Student: The target is the Ribonuclease P protein component from Actinomycetota.

Target sequence: MLARGNRMRNSQDFRQTIRSGKRSARPTLVAHVVPGGSGYTSVGFVVSKAVGPAVVRNRVKRRLRHLMRDRIERLPPGSRLVIRALPESARHSASSLCRDLDGALAKCGVL

Starting nanobody: DVQLVESGGGLVQPGGSLRLSCAASGFTISSYYMGWFRQAPGKEREFIGAIRAGSDYPYYAVSEKGRFTISRDNSKNTLYLQMNSLRPEDTAVYYCAAYRPGRGRGGGERYPYWGQGTLVTVSS

This is the structural model for those sequences.
Amino acid sequence: MLARGNRMRNSQDFRQTIRSGKRSARPTLVAHVVPGGSGYTSVGFVVSKAVGPAVVRNRVKRRLRHLMRDRIERLPPGSRLVIRALPESARHSASSLCRDLDGALAKCGVL
Amino acid sequence: DVQLVESGGGLVQPGGSLRLSCAASGFTISSYYMGWFRQAPGKEREFIGAIRAGSDYPYYAVSEKGRFTISRDNSKNTLYLQMNSLRPEDTAVYYCAAYRPGRGRGGGERYPYWGQGTLVTVSS
């Protein structure tokens, strides 16, 4: 996947994706997915203070970015995704996050 | 050389049905993500649904409520959109688009190949 343009930066895009997207909650994360569109696929990450201190939040966000980078080309072109980390994400391994992410995306019909 | 041509648009009464076709040339549609979009007057282009490369199963926009069915005939290299229970708000130009996984990303658009569109008018 080309690196440019896959990161959601616009707060309106976050709101619209959360409101309009198909939602799937797992123990460590919630996915919101709007499949398909005319632009690049874009992914936003929400890691609130409920997850932990900044070091912990940055680690969780980095893991989720890595997992999504490996999946971006398999998603419907132009999809908009928001991945919200839950507090349990701080306590679980990268493999647990991977399993929850794949389960959430499959439930939303995009993997 | 790559070309997508939509056809089957026209005037239809509310509650009616219409099947749109998208004939592809210059590539094999089973190797591409094939999607349907529409654009109503004064509105942004809206995603309807698509079929993933290498799959027979379509997926649809979250807002889609089961009135539209996407299918593909690989022997005819043609994508279809079956529209049922049509309403005046379905009036739009309908486009098919194609994207090759792992390649074909252009500047601002994920789907580099688009047809010219076919107009569907639902008269109330």

Tutor: Every structure and binding effect discussed here is predicted, and none is measured.

Student: Numbering sequentially along each chain, the first variant puts Y99->M, G106->F and R110->S into the binder's CDR3. What happens?

Tutor: Predicted affinity falls. In the starting binder, Y99 rests against target P77, R110 lies along target G39 and Y40, and G106 has no steady partner. The variant cannot be placed reliably, and no single substitution can be blamed. The start remains our reference, the best design so far.

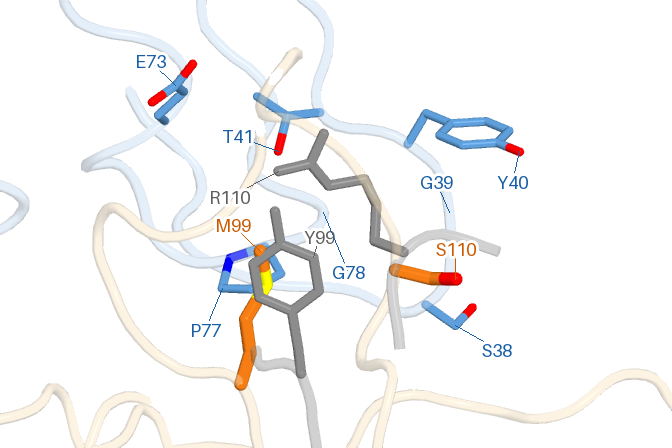
R110->S and Y99->M near target G39, Y40 and P77, with old side chains gray, new ones orange and target residues blue. Here and below, any dashes link polar atoms that lie close in one sampled model; some don't hold up in repeat predictions, and the text doesn't count them.

Student: What about R110->H alone?

Tutor: It also comes out behind in the prediction, with no dependable bound arrangement. Histidine is shorter than arginine and usually uncharged, so it may be a poor replacement against target G39 and Y40.

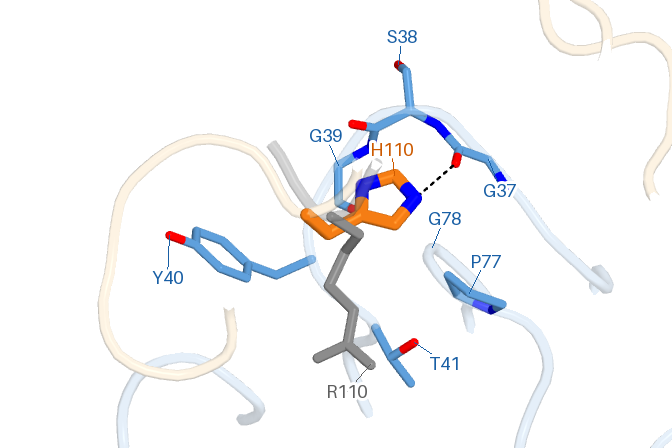
R110->H near target S38, G39 and Y40.

Student: How does the combination of Y33->W in CDR1, Y57->K in CDR2 and Y111->W in CDR3 fare?

Tutor: Predicted binding is stronger, and this becomes the reference. Binder Y33 hydrogen-bonds to the target's R74 backbone and touches P76 and P77; W33 gives up that bond and lies against target L75 and P76. Binder W111 keeps the contact with target P77 and adds hydrogen bonds to the backbone of G37 and P77. Neither residue at binder position 57 has a steady partner. The larger rings plausibly suit this proline-rich loop, though the three substitutions share the credit.

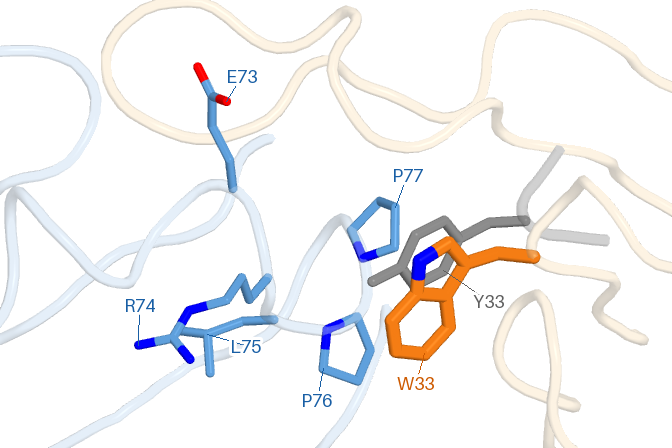
Y33->W beside target R74, L75, P76 and P77.

Student: And R52->F, in CDR2?

Tutor: The calculation disfavors it. Binder R52 hydrogen-bonds to the backbone of target R74, G109 and V110, and leans on V110 and L111. Phenylalanine only touches target P35. Its ring cannot donate hydrogen bonds to backbone carbonyls, which probably explains the loss.

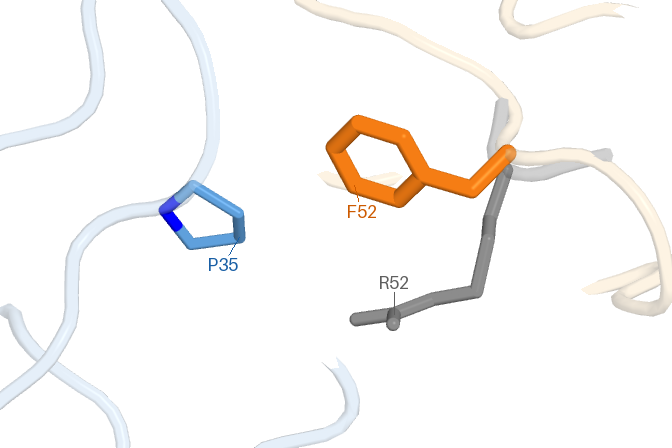
R52->F near target P35, with the old binder laid onto the new pose.

Student: What does G104->K do in CDR3?

Tutor: Predicted affinity is essentially unchanged, so the reference stands. The glycine just grazes target E73, and lysine finds no lasting partner despite its complementary charge. Binder R52 also loses its bond to target G109, at no evident cost.

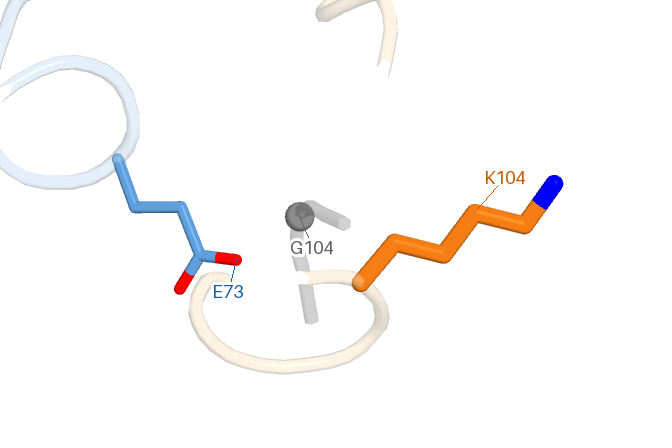
G104->K near target E73.

Student: Suppose W33->N, G104->S and R110->M come together.

Tutor: Predicted binding is far weaker. In the reference, binder W33 covers target L75 and P76, binder R110 meets target G39 and Y40, and binder G104 skims target E73. The variant's placement is too uncertain to assign new contacts. Disturbing two contact patches at once may account for the large drop.

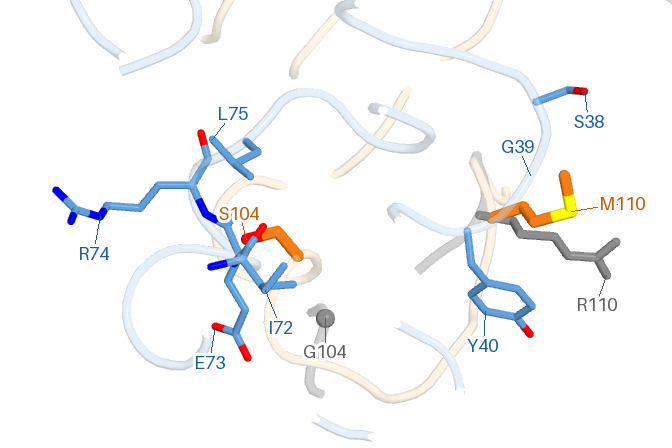
R110->M and G104->S near target G39, Y40 and E73, with the variant laid onto the reference pose.

Student: How about W33->L, R52->G and G106->A, one in each CDR?

Tutor: That set is expected to reduce affinity. The binder shifts, with its L33 against target P35 and P76 and its A106 brushing target E73, L75 and P77. Glycine retains none of binder R52's bonds. Binder Y99 gains a hydrogen bond to the target's R74 backbone and contacts with L75 and P76, but binder F37, Y59 and R110 lose target S38, P76 and G39, respectively. The gains apparently fail to cover the losses.

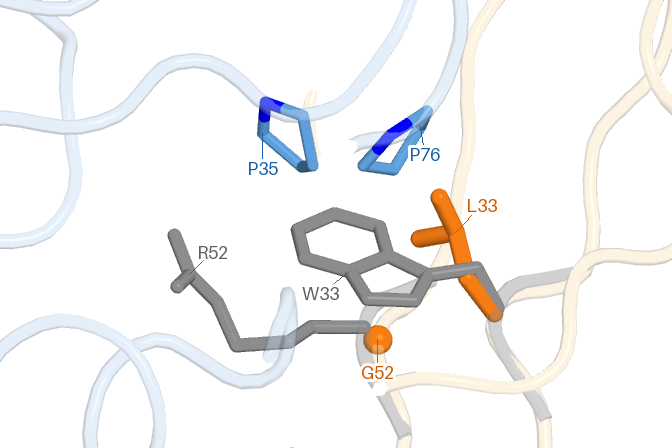
W33->L and R52->G near target P35 and P76, with the old binder laid onto the new pose.

Student: What follows from W111->Q by itself?

Tutor: Predicted affinity drops. Binder W111 sits against target P77 and bonds to the backbone of G37 and P77, whereas the glutamine variant has no trustworthy pose. Glutamine can also form hydrogen bonds, so the aromatic surface seems to matter.

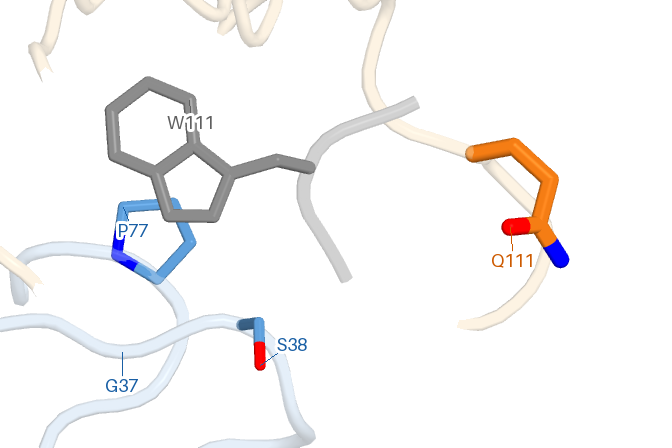
W111->Q near target G37, S38 and P77, with the variant laid onto the reference pose.

Student: And G106->A on its own?

Tutor: It comes out level in the prediction and is not kept. Glycine lightly touches target A3, N6, I72 and E73, and alanine only brushes A3 and N6. This suggests that the earlier loss with A106 owes more to the accompanying substitutions at binder positions 33 and 52.

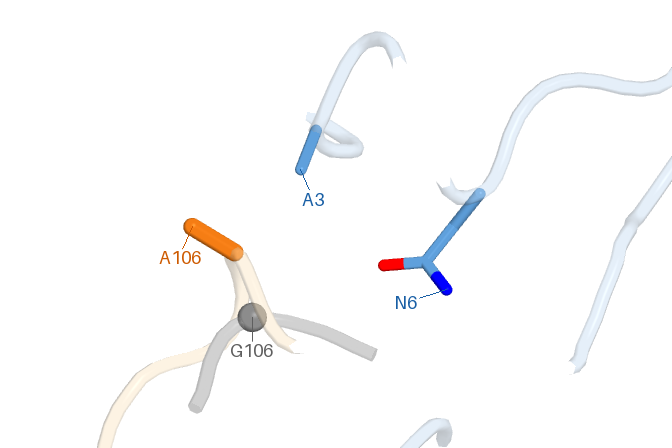
G106->A near target A3 and N6.

Student: Does K57->R in CDR2 change anything?

Tutor: Predicted binding stays about the same, so lysine remains. Both side chains are positively charged, and neither holds a steady contact with the target here.

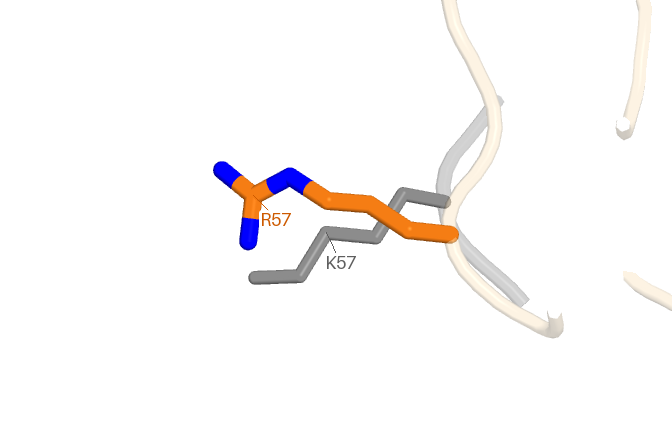
K57->R, with no target residue close enough to draw.

Student: What about A53->P, in the same loop?

Tutor: The calculation favors it, making it the new reference. Neither residue engages the target steadily, while binder R52 loses its bond to target G109 and binder Y59 loses touch with target P35. The contacts do not explain the gain. Proline may restrict the loop to a useful shape, but that is conjecture.

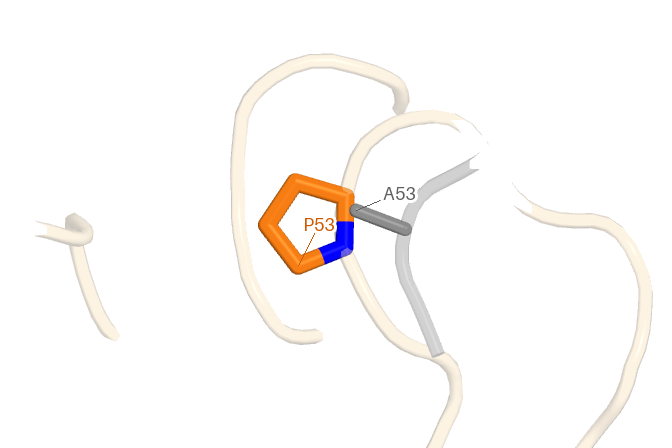
A53->P, with no target residue near enough to show.

Student: How does R52->W fare next to that proline?

Tutor: Predicted affinity falls sharply. In this reference, binder R52 bonds to the backbone of target R74 and V110. Tryptophan instead touches target P35 and G109 and bonds to the G109 backbone. The pose moves: binder W33 loses target P77, and binder Y59 trades target P76 and G109 for V34. Since phenylalanine is also disfavored, the site seems to need arginine's reach and spread of hydrogen-bond donors.

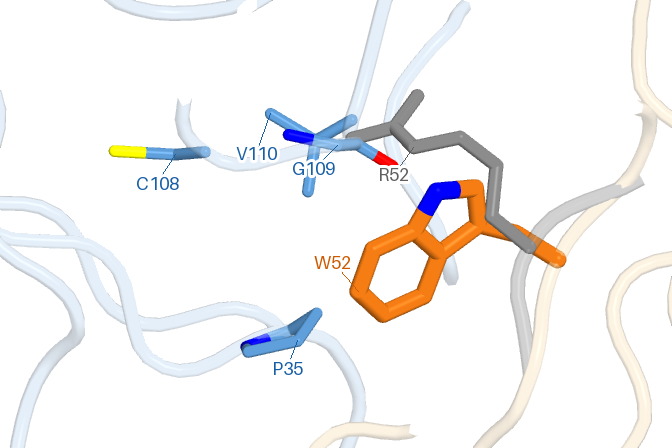
R52->W near target P35, G109 and V110, with the old binder laid onto the new pose.

Student: And Y99->R, in CDR3?

Tutor: This variant comes out behind in the prediction. Arginine touches target P77, as tyrosine does, and adds a salt bridge with target E73, so the contacts alone do not explain the result. Perhaps a flat ring fits proline better, and pairing the charges scarcely repays stripping water from them.

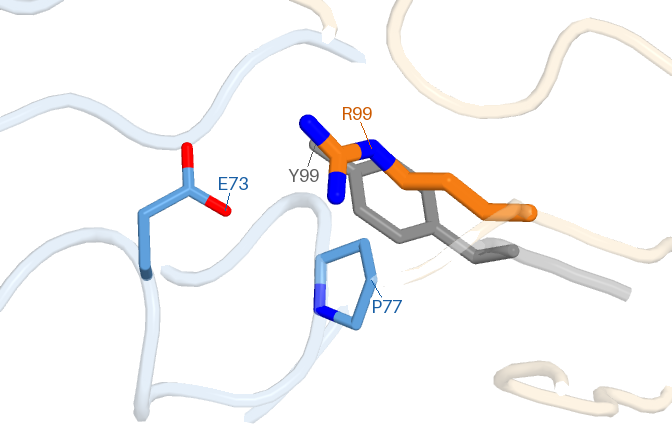
Y99->R near target E73 and P77.

Student: What is the effect of R105->Y, further along that loop?

Tutor: The calculation shows no real preference, and the reference is retained. Arginine's glancing contact with target N6 gives way to tyrosine resting on target A3. Neither appears to contribute much.

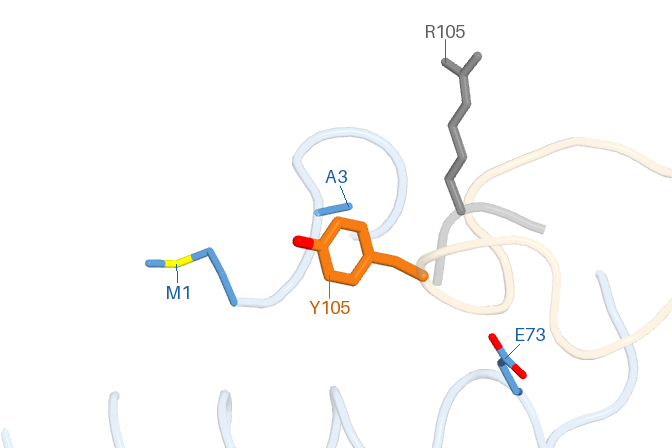
R105->Y near target M1, A3 and E73.

Student: How about P58->T in CDR2?

Tutor: Predicted affinity rises, and the variant becomes the reference. Neither proline nor threonine has a steady target contact, but neighboring binder K57 gains a hydrogen bond to the backbone of target L111. Removing proline's constraint may let the lysine reach the end of the target chain.

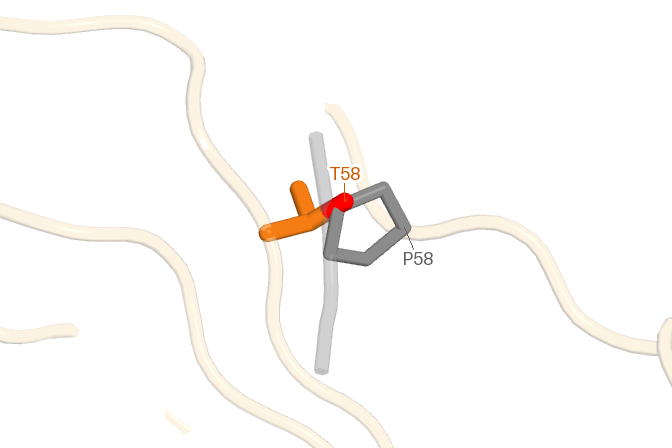
P58->T, with no target residue within drawing distance.

Student: What if W33->Y restores the starting residue in CDR1?

Tutor: Predicted binding is weaker, so tryptophan stays. Both rings lie against target L75, P76 and P77, and tyrosine even adds hydrogen bonds to the backbone of target E73, R74 and L75. This isolates a preference for binder W33 in the current reference. Its broader nonpolar face may be worth more than bonds that must compete with water.

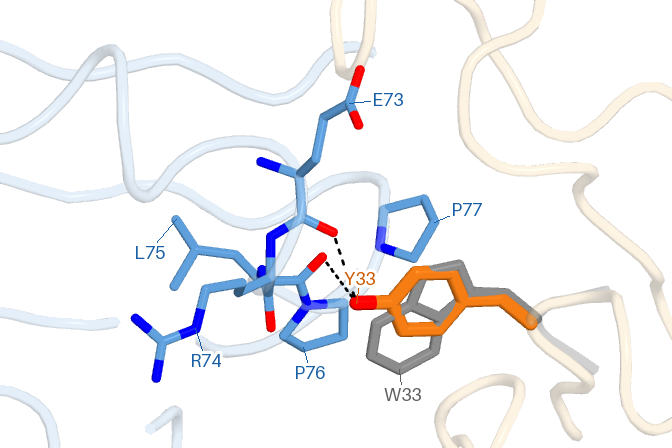
W33->Y beside target E73, R74, L75, P76 and P77.

Student: And G107->Q in CDR3?

Tutor: Predicted affinity hardly moves, and glycine is kept. Glutamine preserves the binder's backbone bond to target N6, adds hydrogen bonds to target T41 and the backbone of I72, E73 and L75, and nestles against target T41, I72, E73 and P77. Meanwhile binder W111 loses contact with target S38. That loss, or the cost of immobilizing a flexible side chain, may cancel the gains.

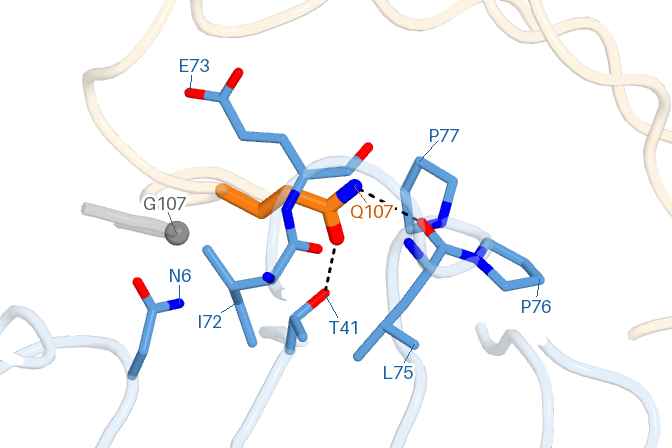
G107->Q among target N6, T41, I72, E73, L75 and P77.

Student: Which design is best overall?

Tutor: The one carrying Y33->W, A53->P, Y57->K, P58->T and Y111->W. It comes out far ahead of the start in the prediction, and its interface is modelled with confidence.

Final sequence: DVQLVESGGGLVQPGGSLRLSCAASGFTISSYWMGWFRQAPGKEREFIGAIRPGSDKTYYAVSEKGRFTISRDNSKNTLYLQMNSLRPEDTAVYYCAAYRPGRGRGGGERWPYWGQGTLVTVSS

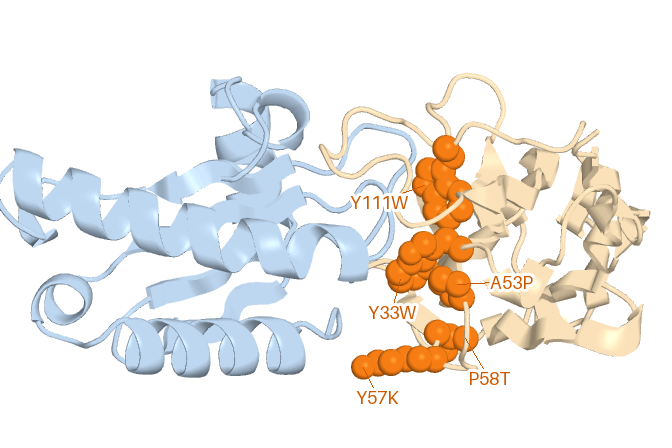
The whole final complex, with the target pale blue, the binder pale orange and side chains that differ from the start as orange spheres.

Student: So what does this target want from a binder?

Tutor: The predictions favor aromatic surfaces against its loops and hydrogen bonds to its exposed backbone. On the binder, that means tryptophan at 33 and 111 and tyrosine at 99, gathered around target L75 to P77. They favor arginine at binder 52, bonding to the target's R74 backbone, and at binder 110, along target G39 and Y40. In CDR2, P53 and T58 seem to help indirectly, with K57 reaching target L111. Binder F37 and F47 cover target P35 to S38, and binder Y59 meets target P76, G109 and V110, though no variant tests those three positions.

The calculation disfavors aromatic replacements at binder 52, histidine at 110, glutamine at 111, arginine at 99 and a smaller ring at 33. Single substitutions at binder 104 to 107 make little difference. Extra hydrogen bonds or a salt bridge do not by themselves raise predicted affinity, especially when they cost aromatic surface against the target's prolines.